User: The target is the terminase small subunit from Fremauxvirus: MAFEIVKLGTDKYTEVLADAHKSYNCSPNFAVRAKSNGEILADIHFQDGPVKEKGLNGVANEDLIVMVMHRLNQFQESEYACKENADAVKHLQGALDALRTRTNKRVQPGVKGTSIK
The starting design is an 85-residue minibinder: MSRAERRREQRKDLALFLSMMIRMLERAERGLNSEEDAKRLDELLEEGYPEAKEILEDFPDDEELKAKFAELERAVEEYRAAKAQ

Predicted structure:
């Protein structure tokens, strides 16, 4: 079938899937589906190509990190607060800082060729 | 993998394809598709959409799947009509 799927992770109840098709070196399309019946629980289109050249057409990696951090912080304001969530938020903040530092430098690791305009 | 498991996996993959195509067509209607998205959508309509119709014939009693396919058909017709202008 023309729409080939790459399975990226397996949880007890859900599968994370990527479109095997790549654009600008990355898959822009992802889904999360229920393992039992294939129901699509989420679908996500990432930004495909540089915003300045292609226009805004999808989400950034940082957007997903922000969403997860916000939900975890809400749990921390509830009876479900725990150390593991606090630790997860710290790690996610570190990831977010790293991605923003890469963007702010505007200097790509030339040998890697992983810049997004 | 048993034949029954293989058939369940085929159903899940077809349902995924139908849902993803509908989403791509909705994005096109909203002007959210990049040039690469548009090219990919046209390729999927040319090759994948007819294949999906053939696969659907293997599930003749699956009313939910048939309803999803009908939804896709309407979206495809609207997309093609809009492109013809």
């Amino acid at each position: 079938m023309a729409f080939e799927i790459v399975k990226l992770g397996t949880d007890k109840y859900t599968e994370v899937l990527a479109d095997a098709h790549k654009s600008y070196n990355c898959s822009p399309n992802f889904a999360v589906r229920a393992k039992s019946n294939g129901e699509i629980l989420a679908d996500i289109h990432f930004q495909d190509g540089p915003v300045k050249e292609k226009g805004l057409n999808g989400v950034a990696n940082e957007d997903l990190i922000v969403m997860v951090m916000h939900r975890l912080n809400q749990f921390q304001e509830s009876e479900y607060a725990c150390k593991e969530n606090a630790d997860a938020v710290k790690h996610l903040q570190g990831a977010l800082d790293a991605l923003r530092t890469r963007t702010n430098k505007r200097v790509q690791p030339g040998v890697k060729g992983t810049s997004i305009k | 993998m048993s034949r029954a498991e293989r058939r369940r996996e085929q159903r899940k993959d077809l349902a995924l394809f139908l849902s993803m195509m509908i989403r791509m067509l909705e994005r096109a209607e909203r002007g959210l598709n990049s040039e690469e998205d548009a090219k990919r959508l046209d390729e999927l309509l040319e090759e994948g959409y007819p294949e999906a119709k053939e696969i659907l014939e293997d599930f003749p009693d699956d009313e939910e799947l048939k309803a999803k396919f009908a939804e896709l058909e309407r979206a495809v017709e609207e997309y093609r009509a809009a492109k013809a202008q």
Which part of the target is in play?

Expert: The site combines strand residues, including K7, D19, R33, D43 and H45, with loop residues such as F3, H21 and Y24. The starting binder has no reliably placed pose. All structures and binding effects here are computed estimates that only experiments could confirm.

User: Does binding get worse or better with K12→R, in the binder's first helix?

Expert: Worse, the prediction says. Arginine keeps the positive charge on a larger group, but neither version settles into a clear pose, so contacts offer no explanation. K12 stays.

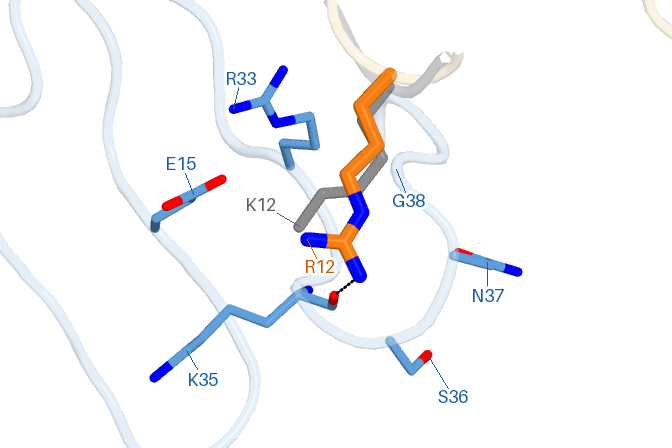
K12→R near target E15 and R33, with the old side chain gray, the new one orange and target residues blue. In every panel, a dashed line is a polar contact in that particular model; some don't hold up in repeat predictions, and the text doesn't count them.

User: Is the variant with K12→D and, in the second helix, E36→Q predicted to be the better binder?

Expert: No, predicted comparable. A pose does emerge: D12 lies against target R33 and G38, with a backbone hydrogen bond to R33, while Q36 touches and hydrogen-bonds to target Y24. These contacts bring no clear advantage, and neither replacement is kept.

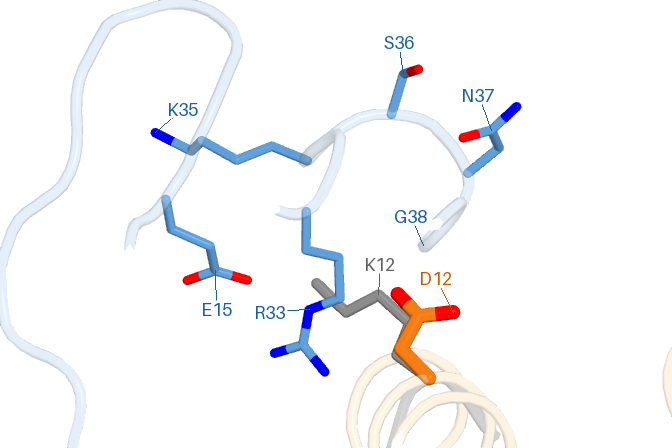
K12→D near target E15, R33 and G38.

User: Does F17→W favour binding or disfavour it?

Expert: It disfavours it in the model. This puts a larger aromatic ring on the first helix, but without a dependable pose for either version, the cause is unclear. F17 remains.

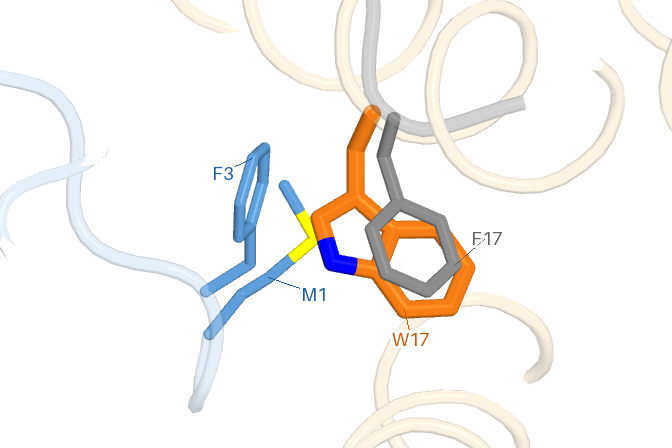
F17→W near target M1 and F3.

User: If M20→L and R40→L were the only differences from the working design, would binding remain the same?

Expert: No, it is expected to decrease. Leucines in the first and second helices leave the pose unresolved, and their effects cannot be separated. Both are dropped.

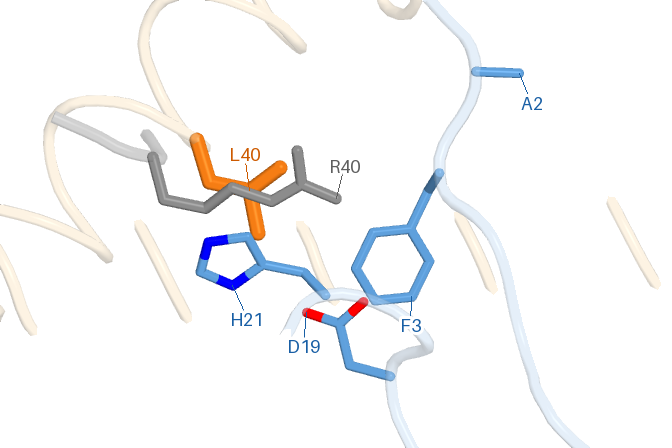
R40→L near target F3, D19 and H21.

User: Does M20→W make this a weaker binder?

Expert: Not weaker; predicted stronger, in fact. Where the methionine version has no settled pose, W20 nestles against target F3, A18, D19, N29, F30 and A31 and hydrogen-bonds to D43. Tryptophan offers a broad, rigid ring with an NH donor, which plausibly anchors the first helix on this partly nonpolar, partly polar patch. W20 enters the working design.

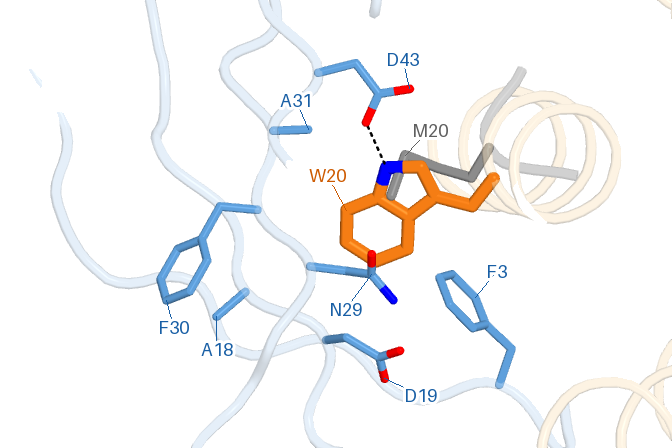
M20→W among target F3, A18, N29, F30, A31 and D43.

User: Give me a call on R40→Y: keep, cut, or indifferent?

Expert: Keep; predicted binding improves. R40 only rests against target H21. Y40 preserves that contact and both lies against and hydrogen-bonds to target D19, so a ring with a polar tip seems to suit the pair. Elsewhere, binder S34 meets target Y24 and binder E36 bonds to target S23, while binder E51 loses a hydrogen bond to the target's M1 backbone.

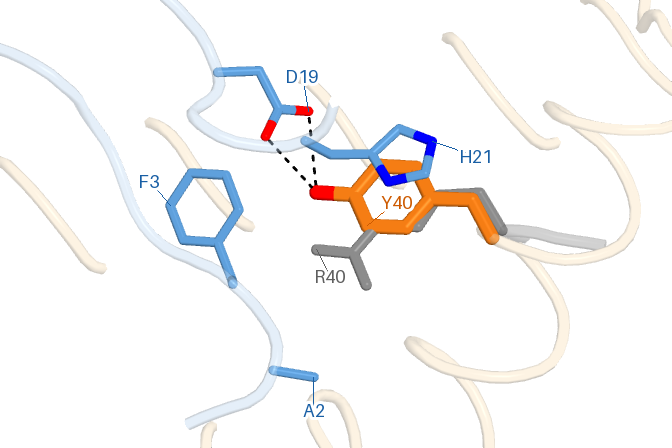
R40→Y beside target D19 and H21.

User: Is binding worse or better with D37→E?

Expert: Better, going by the model. In the second helix, D37 sits near the like charge of target D48. E37 is still near it, but now touches D48 and H45 and hydrogen-bonds to H45. The extra methylene probably supplies the reach for that bond. Binder D13 also gains contact with target I5. E37 is carried forward.

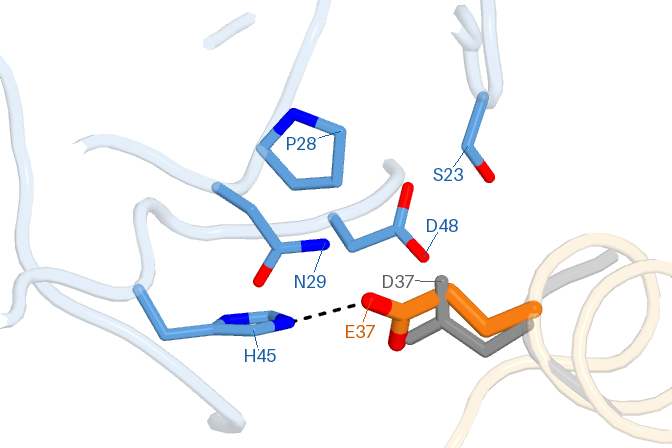
D37→E near target H45 and D48.

User: Is the L44→W variant predicted to bind better?

Expert: No, predicted far worse. L44, in the second helix, fits against target A2 and F3. W44 trades that for a hydrogen bond to the A2 backbone. Despite some new contacts along the first helix, binder W20 loses target F3, binder K12 loses target N37, and binder R27 loses its bond to target H45. The bulky ring seems to unsettle the wider interface, so L44 stays.

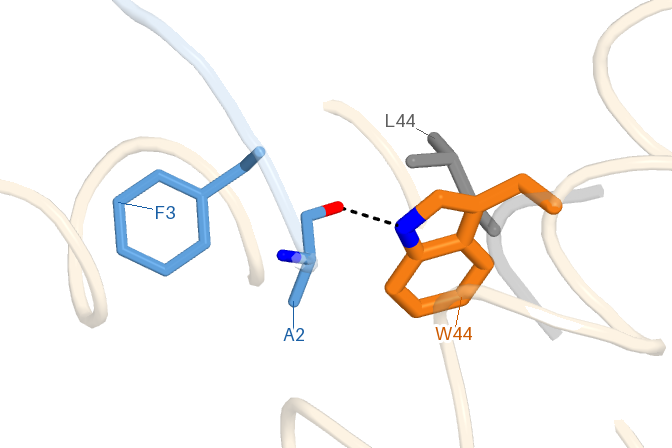
L44→W beside target A2 and F3.

User: Does L44→V favour binding or disfavour it?

Expert: The prediction disfavours it. The shorter valine still touches target F3 but misses A2, and binder E37 no longer rests against target H45. Binder W20 gains a bond to target N29 and binder Y40 reaches F3, apparently without compensating. Leucine seems the best size of the three and is retained.

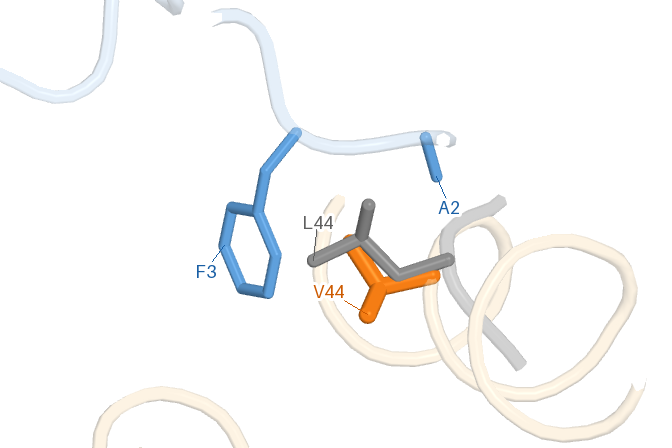
L44→V beside target A2 and F3.

User: With Y40→R as the only difference, would binding remain the same?

Expert: No, modelled binding decreases. Arginine keeps the contact with target H21 and hydrogen-bonds to the target's A2 backbone, but gives up both interactions with D19. Although its charge might seem suited to an aspartate, it forms no salt bridge there. Y40 stays.

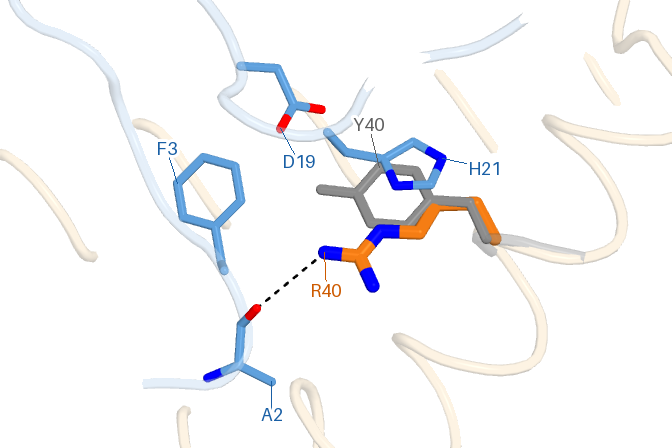
Y40→R near target A2, D19 and H21.

User: Does E51→T weaken the binder?

Expert: Not weaker, just about equivalent in the prediction. E51, in the second helix, only grazes target M1, and T51 has no lasting target contact, so there seems little to lose. The working design keeps E51.

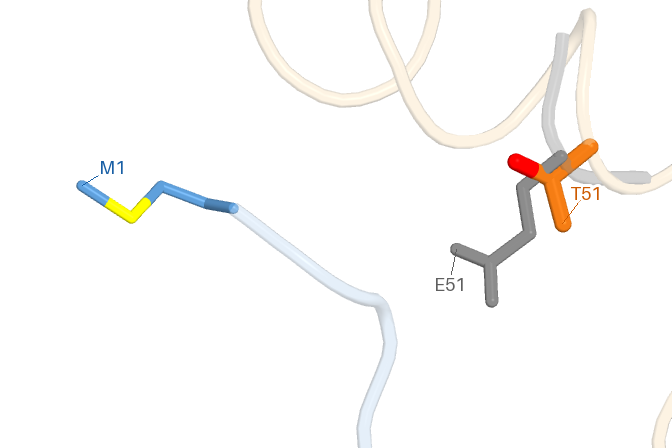
E51→T near target M1.

User: What is the call on A28→Q with E36→N: keep, cut, or indifferent?

Expert: Keep both; computed binding improves. Position 28, in the first helix, has no persistent target contact with either residue. N36 still lies against target Y24 but lacks E36's hydrogen bond to its backbone, and binder D13 loses target I5. The contacts do not explain the gain, and neither replacement can be credited alone.

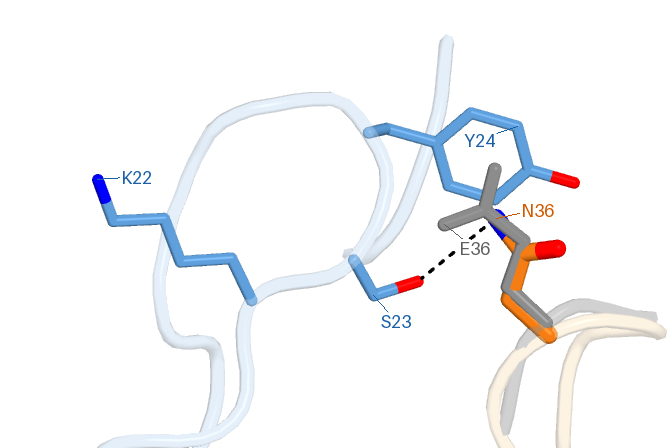
E36→N near target S23 and Y24.

User: Does binding get worse or better with Y40→Q and E51→S together?

Expert: Much worse, as predicted by the model. Q40 hydrogen-bonds to target D19 and H21 and still touches H21, but loses tyrosine's close fit against D19. S51 gives up the faint contact with target M1. Since threonine at 51 makes little difference, the missing ring is the likelier cause, though the pair cannot prove it. Neither is kept.

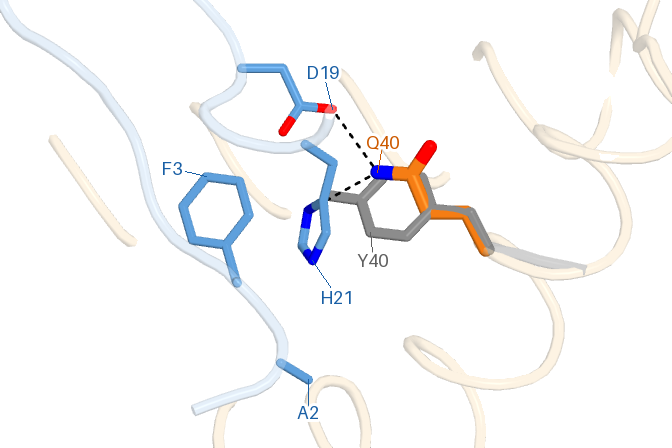
Y40→Q beside target D19 and H21.

User: Is Y49→F predicted to give the better binder?

Expert: No, predicted comparable. Neither ring makes a sustained target contact from this spot in the second helix, so the hydroxyl appears unimportant to the interface. Y49 remains.

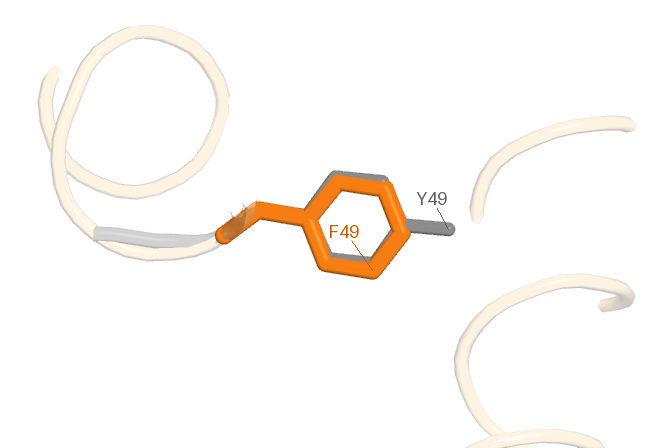
Y49→F, with no target residue close enough to draw.

User: Does E78→A favour binding or disfavour it?

Expert: Neither, the model suggests. This removes a charge from the third helix, where neither glutamate nor alanine engages the target. E78 stays.

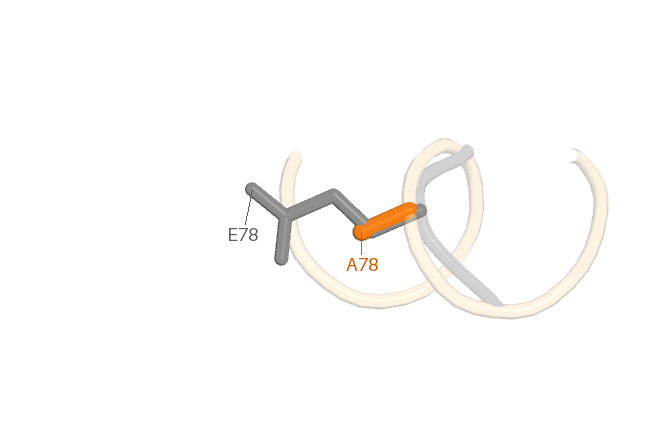
E78→A, with no target residue near enough to show.

User: If E9→H were the only difference, would binding remain the same?

Expert: No, it is predicted to fall sharply. E9, in the first helix, forms salt bridges with target K7 and R33, despite the like charge of target E15 nearby. Histidine, mostly neutral, makes neither and just brushes K7. Binder D13 regains target I5 and binder K12 no longer sits near R33's like charge, but the lost bridges probably outweigh both. E9 is retained.

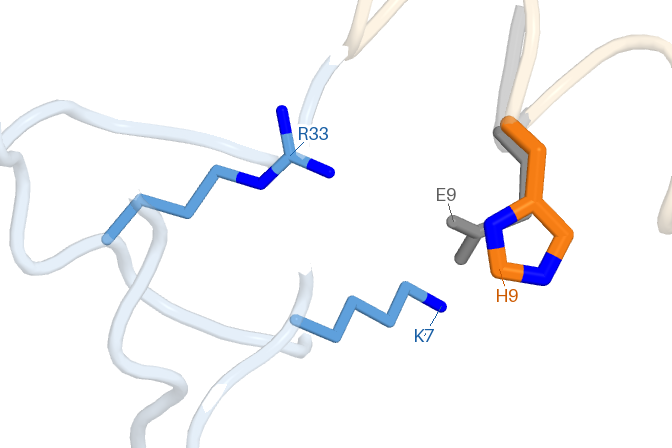
E9→H beside target K7 and R33.

User: Which design comes out best overall?

Expert: The working design with M20→W, A28→Q, E36→N, D37→E and R40→Y has a confidently modelled interface and is predicted to bind far better than the start.
Its sequence is: MSRAERRREQRKDLALFLSWMIRMLERQERGLNSENEAKYLDELLEEGYPEAKEILEDFPDDEELKAKFAELERAVEEYRAAKAQ

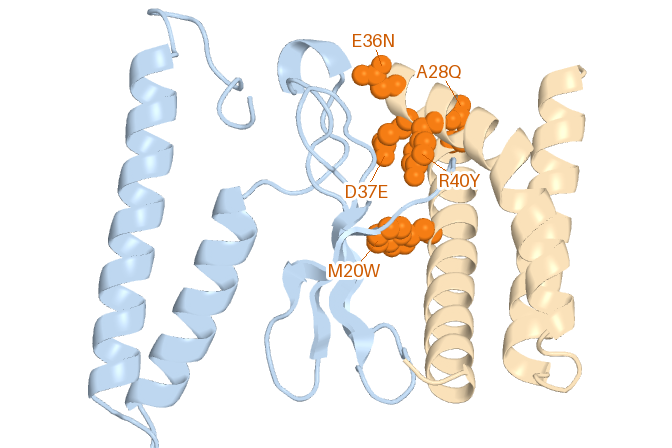
The final complex, with the target pale blue, the binder pale orange and side chains that differ from the start as orange spheres.

User: What does this target want from a binder?

Expert: The predictions favour tryptophan at binder position 20, spread over the target patch around F3, A18 and F30 and bonded to D43. They favour tyrosine at 40 against target D19 and H21, and a medium-sized nonpolar leucine at 44 against target A2 and F3. Position 9 is best served by an acid facing target K7 and R33, and 37 by glutamate, long enough to bond to target H45.

Around these, binder L16 and F17 add nonpolar contact, while binder K12, D13 and R23 form salt bridges with target E15, R33 and D43 respectively. Binder Q28 and N36 are favoured only as a pair, and the replacements tried alone at 49, 51 and 78 matter little.

The predictions argue against losing the charge at 9, replacing the ring at 40 with a flexible polar side chain, or going much larger or smaller at 44, even when the replacement brings a new hydrogen bond.